Student: A methionine flanked by tyrosines stands out on a helix at this site of acylphosphatase from Carnobacteriaceae.

The target sequence is: MKTVILVATGRVQGVGFRYMTKYRADLLKIYGIVKNQEDGTVYIEANGPEEKLNRFIEVVRASPSPSGNVTHLEVIENPAIKLRDKFTITD

The starting minibinder, 69 residues long, is: SDEAWEEYIRVMAGFVAEEIKKKKMEPTKENFIKVFYELADGGEYIEQMAKDYAAQIEKFVKETKKALQ

This is the structural model for those sequences.
């Protein structure tokens, strides 16, 4: 079980990014949250098996929305984030 | 790619249809687009898509109606 925080920068709001992220997380059985931040970035907390979590990170880096574009993705491993058993969009 | 856009339209139409059912909204093109704007946090993209990609909007409407069945 690994945990990460992801912060996506680019054209990531107003493009269905959070919903497509949830869709891809659900397919991979990655749990966590995704939310928009006031600075225009998208914040994600995710937990799951390392192999699937690495695949999820690459999905986010490549933008899960074809109308979006991630210009930078910050990846922070081993934070003391809450472990979750579903992936939800939150505020 | 065309495959990525088809998946995007189908998936977003599913989320829109869920919201339409939850709020008991009339299943009209206008309401589908309105709910899409709310879920996507942006109105400009779908309007630009309608101007440039009319077939994608009609596909979105068709997929949303299908998801409501």
């Amino acid at each position: 079980m690994k945990t990460v925080i992801l912060v996506a920068t680019g054209r990531v709001q107003g493009v269905g990014f959070r919903y497509m992220t949830k869709y891809r997380a659900d397919l991979l059985k990655i749990y966590g949250i995704v939310k928009n931040q006031e600075d225009g970035t998208v914040y994600i907390e995710a937990n799951g098996p390392e192999e699937k979590l690495n695949r999820f990170i690459e999905v986010v880096r490549a933008s899960p929305s074809p109308s979006g574009n991630v210009t930078h993705l910050e990846v922070i491993e081993n934070p003391a984030i809450k472990l979750r058993d579903k992936f939800t969009i939150t505020d | 790619s065309d495959e990525a856009w088809e998946e995007y339209i189908r998936v977003m139409a599913g989320f829109v249809a869920e919201e339409i059912k939850k709020k008991k909204m009339e299943p009209t093109k206008e309401n589908f687009i309105k709910v899409f704007y709310e879920l996507a946090d942006g109105g400009e993209y779908i309007e630009q898509m309608a101007k440039d990609y009319a077939a994608q909007i009609e596909k979105f409407v068709k997929e949303t109606k299908k998801a409501l069945q």

How do they meet?

Tutor: That methionine is target M20. Binder Y8, V11, M12 and F15, on helix 1, cover the patch it forms with target Y19 and Y23, while the end of binder helix 2 meets target G14 and R18. All structures and outcomes here are computed predictions, with no binding measured. Each trial alters the best design so far, called the template.

Student: Could V35T+A40V weaken the interaction with the target?

Tutor: Unlikely; it is predicted to strengthen it, and this variant becomes the template. Both changes lie in helix 2, where position 35 has no steady target contact before or after. Binder V40 keeps alanine's backbone hydrogen bond to target G14 and adds packing against G14 and G16. Glycines have no side chain, so they plausibly leave room for valine. Meanwhile, binder D41 loses its bonds to target R18 and N36, and binder Y45 moves from target S67 to R11 and V15. Neither change can be credited alone.

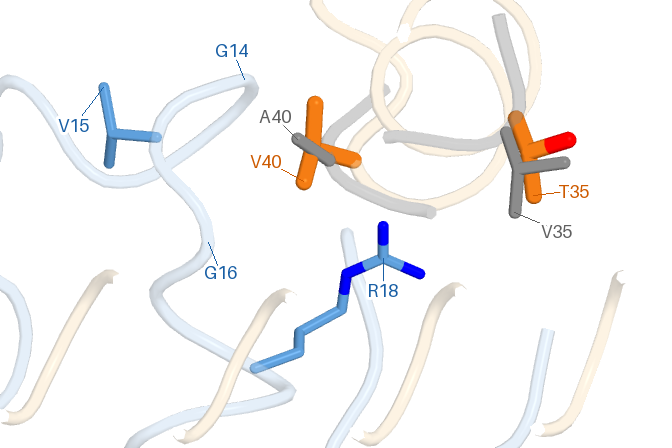
V35T+A40V is shown with old side chains in gray, new ones in orange, and target G14, V15, G16 and R18 in blue. Throughout, dashed lines are the polar contacts of just the one model drawn; the text counts only contacts that most of the models share.

Student: Does Y8T+D41H strengthen or weaken the complex?

Tutor: It is predicted to weaken it greatly. In the template, binder Y8 hydrogen-bonds to the backbone of target V15 and nestles among V15, M20, S65 and P66, while binder loop residue D41 only grazes the target. The variant cannot be placed reliably. Threonine is probably too short to replace the ring, though H41 may contribute.

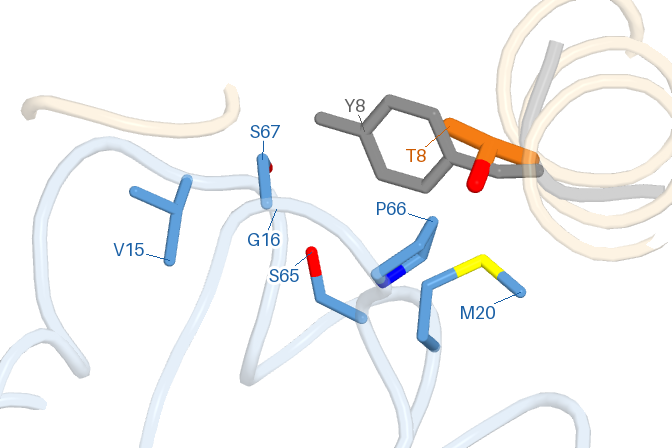
Y8T is shown with target V15, M20, S65 and P66.

Student: Where does M12R+L39E stand relative to the template?

Tutor: Far behind in predicted binding. Binder M12 lies against target G16, Y19 and M20, and binder L39 also rests on Y19. No dependable arrangement emerges for the variant, perhaps because both new charges would have to shed water to cover this largely nonpolar surface.

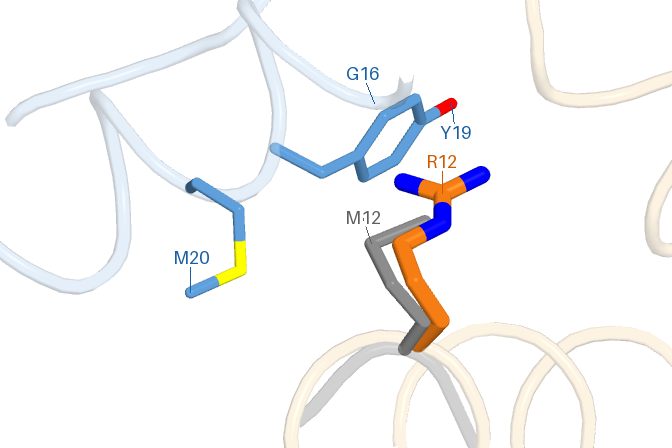
M12R is shown with target G16, Y19 and M20.

Student: How does M12Q+V40I alter recognition of the target?

Tutor: Predicted recognition worsens sharply, and the binder's placement becomes uncertain. Glutamine puts a polar amide where binder M12 meets target Y19 and M20, and isoleucine adds bulk where binder V40 meets target G14 and G16. Either could be responsible.

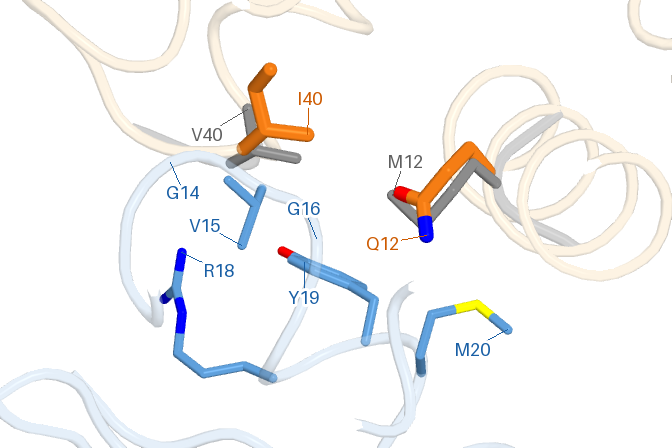
M12Q+V40I is shown with target G14, G16, Y19 and M20.

Student: If we introduce Y8V+V40T, should the binder improve?

Tutor: No, expect a large decline. Binder V8 still touches target M20 and P66, but lacks the hydroxyl to bond with V15. Binder T40, more polar than valine, merely brushes target G14 and R18. Binder M12 and Y45 lose packing too, and although D41 regains its bonds to target R18 and N36, they apparently cannot compensate.

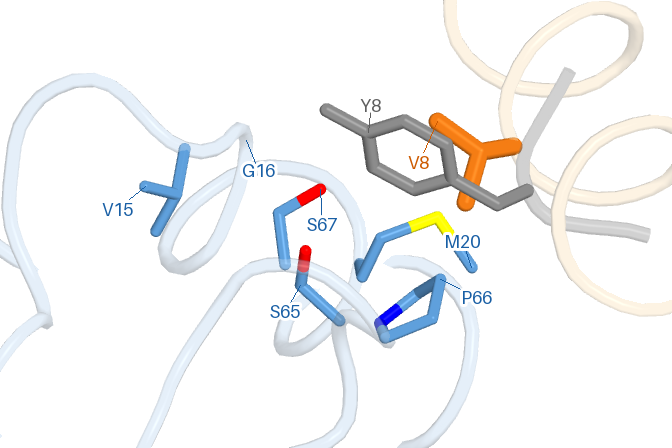
Y8V is shown with target V15, M20, S65 and P66.

Student: Suppose someone swaps in A4Y+E7M. Is that an upgrade?

Tutor: No, a predicted downgrade. On helix 1, binder Y4 reaches much farther than alanine, bonding to the backbone of target S63 and S65 and lying against P64, S65 and P66. Binder M7 still touches target Y23 but loses glutamate's hydrogen bond to it. That loss may outweigh the gains, or the new ring may carry its own cost.

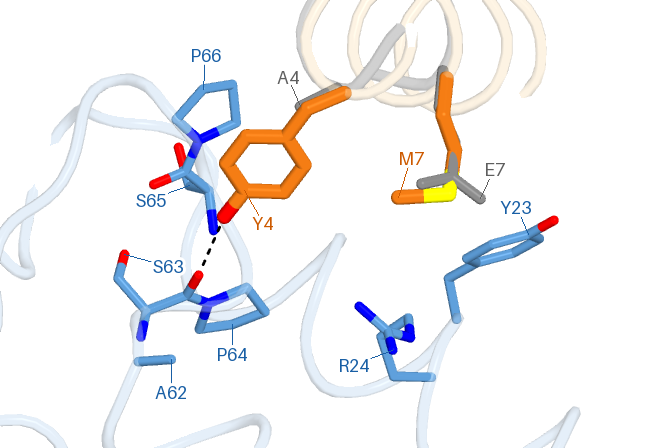
A4Y+E7M is shown with target Y23, S63, P64, S65 and P66.

Student: Could V40H+D41S weaken the interaction?

Tutor: Yes, it is predicted to weaken it severely. The binder shifts: H40 leaves the target's glycines and only skims P66, while S41 has no lasting contact. Binder W5 comes off target P66 and S67, and binder Y8 loses its bond to target V15. Histidine may be too large for valine's place.

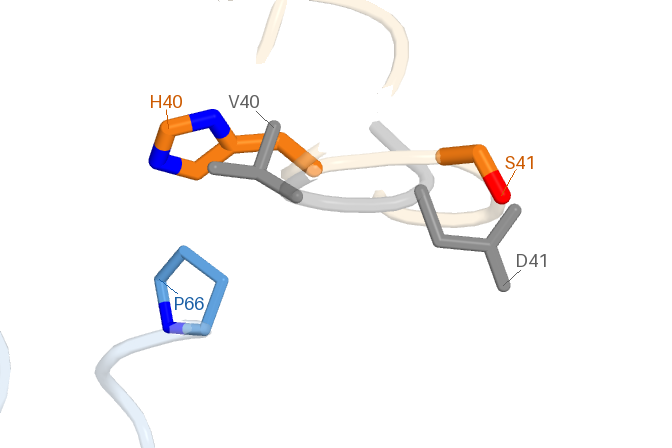
V40H+D41S is shown with target P66.

Student: Does V11F+G42A strengthen or weaken the complex?

Tutor: It weakens the modelled complex greatly, leaving no trustworthy placement. Binder V11 fits against target M20 and Y23, where phenylalanine may crowd the helices apart. Binder G42 hardly reaches target G14, but alanine could restrict a loop shape that glycine allows.

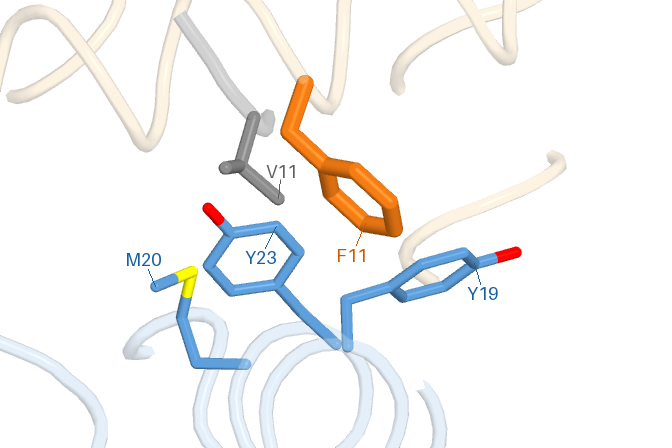
V11F is shown with target Y19, M20 and Y23.

Student: Where does L39K+Y45K stand against the template?

Tutor: Behind it in predicted binding. Binder K39 keeps leucine's contact with target Y19 and adds a hydrogen bond there, but loses the backbone bond to R18. In the binder's loop, K45 gives up tyrosine's packing against target R11 and V15, perhaps because lysine and arginine repel. The backbone bond to target G14 also passes from binder V40 to D41.

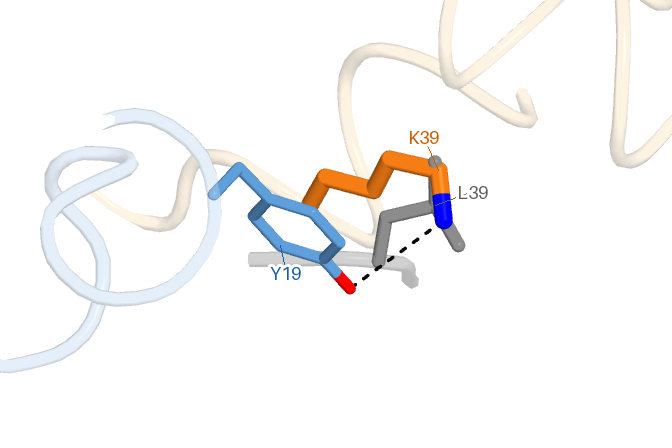
L39K is shown with target Y19.

Student: How does W5M+Y8I alter recognition?

Tutor: It is predicted to become much worse. Binder W5 and Y8 both lean on target P66, and aromatic rings stack well against proline. This pair removes both rings, along with the hydroxyl that bonds to target V15, which may explain why the variant has no reliable fit.

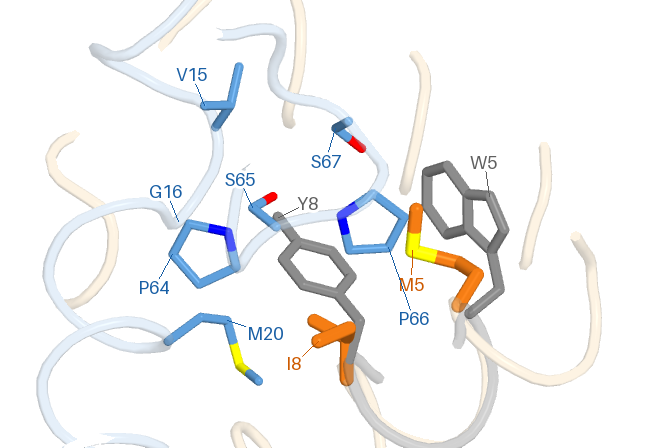
W5M+Y8I is shown with target V15, M20, P66 and S67.

Student: Should we expect an improvement from V11D+D41A?

Tutor: No, expect a steep decline, with no clear docking position. Binder D41 has little contact to lose, so the likelier cause is aspartate bringing a charge to where binder V11 covers target M20 and Y23. The trial does not separate the two, though.

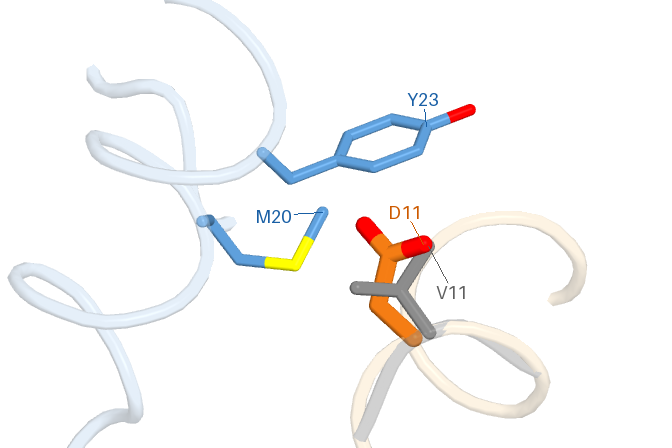
V11D is shown with target M20 and Y23.

Student: Would swapping in W5H+M12R be an upgrade?

Tutor: No, a large predicted downgrade, and the bound arrangement is uncertain. Histidine offers less surface than binder W5 to target P66 and S67, while arginine again puts a charge where binder M12 meets target Y19 and M20. Every polar replacement of M12 so far fares badly, though always alongside another change.

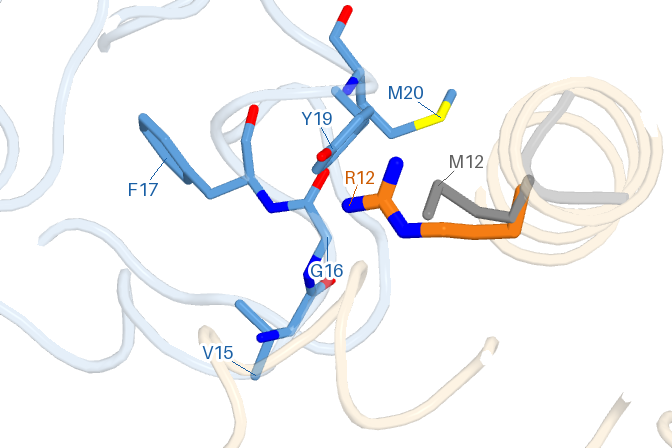
M12R is shown with target V15, G16, F17, Y19 and M20.

Student: Could A50F+K65L weaken the interaction?

Tutor: Unlikely; it is predicted to strengthen it greatly, and both changes join V35T+A40V in the template. Binder positions 50, in helix 3, and 65, in helix 4, make no steady target contact before or after. Binder M12 even loses its packing against target G16, as does binder V40 against target G14, so the contacts do not explain the gain. The more hydrophobic side chains might stabilise the binder's own fold.

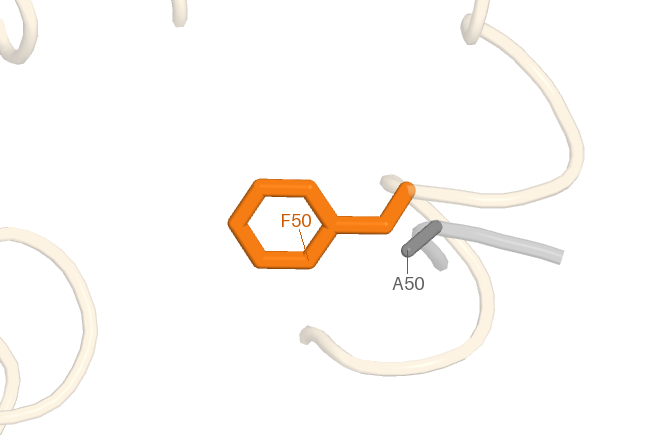
A50F is shown, with no target residue close enough to be drawn.

Student: Does Y45A+E58K strengthen or weaken this new complex?

Tutor: It is predicted to weaken it. Alanine loses the packing of binder Y45 against target R11 and V15, and binder E7 stops packing against target Y23. Binder position 58, in helix 4, has no steady contact either way, which makes the missing ring the likelier cause.

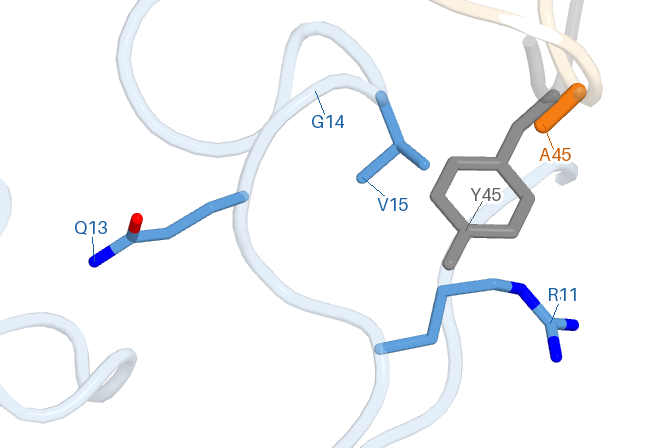
Y45A is shown with target R11, Q13, G14 and V15.

Student: And where does Y45A+K62E stand?

Tutor: Also behind the template in predicted binding. Binder A45 only grazes target V15, and position 62 in helix 4 holds no contact in either form. Two declines sharing Y45A suggest that the tyrosine matters, probably as a broad surface for target R11 and V15 to rest against.

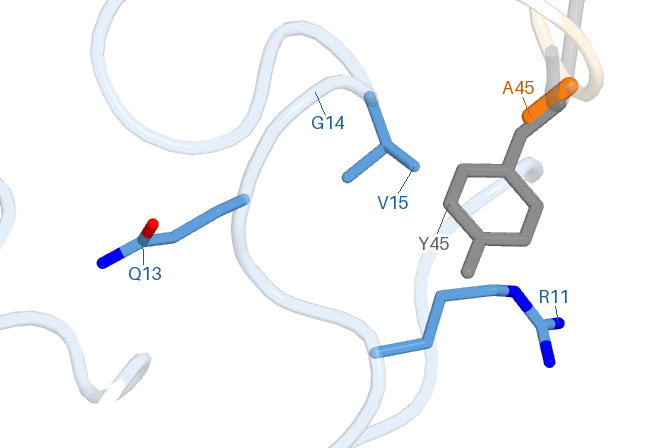
Y45A is shown beside target R11, Q13, G14 and V15.

Student: How does V11I+I46S alter recognition?

Tutor: Predicted recognition worsens. Binder I11 meets target M20 and Y23 as valine does, but its neighbours adjust: F15 gains packing against target Y23, E7 loses its hold on that tyrosine, and Y8 loses target S65. The extra bulk may nudge the helix. Binder loop position 46 scarcely meets the target either way, though serine might loosen the loop.

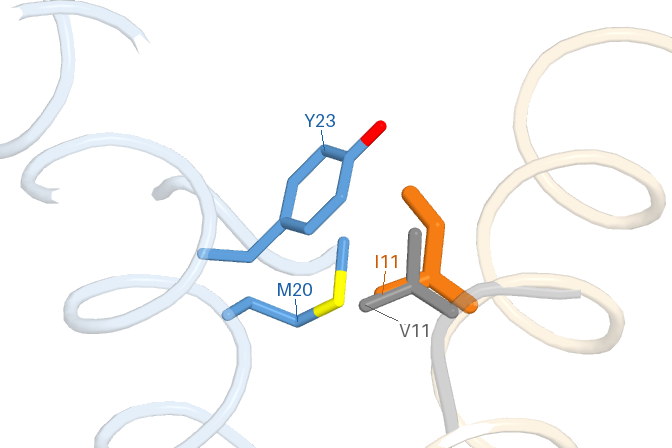
V11I is shown with target M20 and Y23.

Student: If we introduce L39Y+Y45F, should the binder improve?

Tutor: No, expect a large decline. Binder Y39 still rests on target Y19, but F45 no longer holds target R11 and V15. Binder V40 loses target G16, while binder D41 gains packing against target G14. The hydroxyl of Y45 may help position its ring, or the bulkier residue 39 may displace the loop.

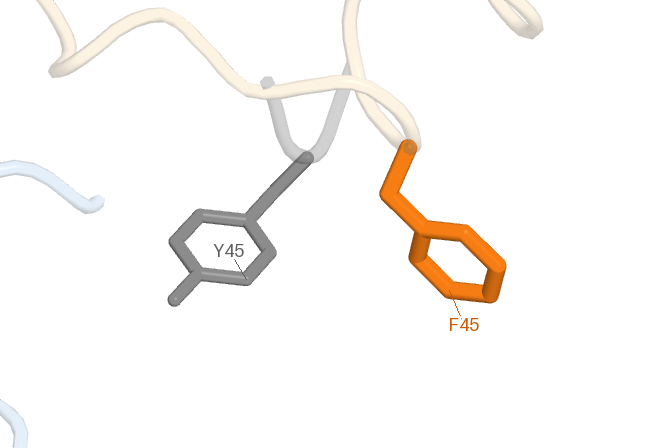
Y45F is shown, with no target residue close enough to be drawn.

Student: Suppose someone swaps in R10F+V40M. Is that an upgrade?

Tutor: No, a large predicted downgrade. Binder R10, on helix 1, hydrogen-bonds to target Y23, whereas F10 makes no steady contact. Binder M40 touches target V15 and G16, just as valine does in this template. The lost bond is the visible difference, but a longer, more flexible side chain at 40 could also be costly.

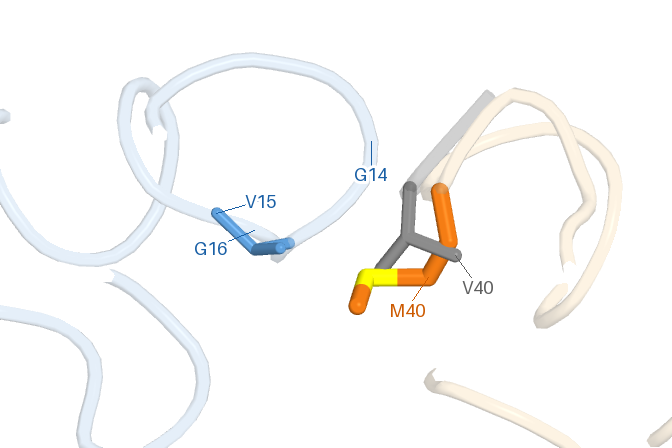
V40M is shown with target G14, V15 and G16.

Student: Which design comes out best overall?

Tutor: The one carrying V35T+A40V+A50F+K65L. It is predicted to be far better than the start, and its interface is modelled with confidence.

Its sequence is: SDEAWEEYIRVMAGFVAEEIKKKKMEPTKENFIKTFYELVDGGEYIEQMFKDYAAQIEKFVKETLKALQ

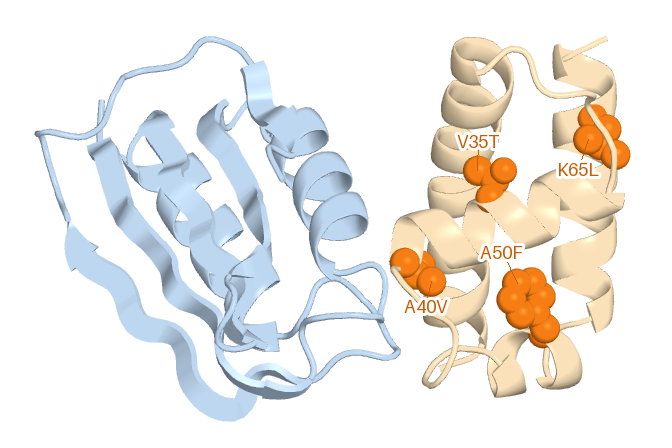
The final complex is shown with the target in pale blue, the binder in pale orange, and the side chains of V35T+A40V+A50F+K65L as orange spheres.

Student: So what does this target want from a binder?

Tutor: The predictions favor a nonpolar face against target Y19, M20 and Y23, made of a compact valine at binder position 11 with M12, F15 and L39 around it. At its edge, binder E7 and R10 supply hydrogen bonds to target Y23. They also favor aromatic rings: binder W5 over target P66 and S67, binder Y8 reaching the backbone of target V15, and binder Y45 against target R11 and V15. Beside the target's glycine-rich loop, a small hydrophobic valine appears to suit binder position 40. Away from the interface, binder F50 and L65 are favored together.

Because the changes come in pairs, each single preference is an inference. With that caution, the predictions argue against charged or polar groups on the nonpolar face, side chains larger than valine at binder positions 11 and 40, replacing the aromatics at 5, 8 and 45, and trading the hydrogen bonds to target Y23 for hydrophobic side chains.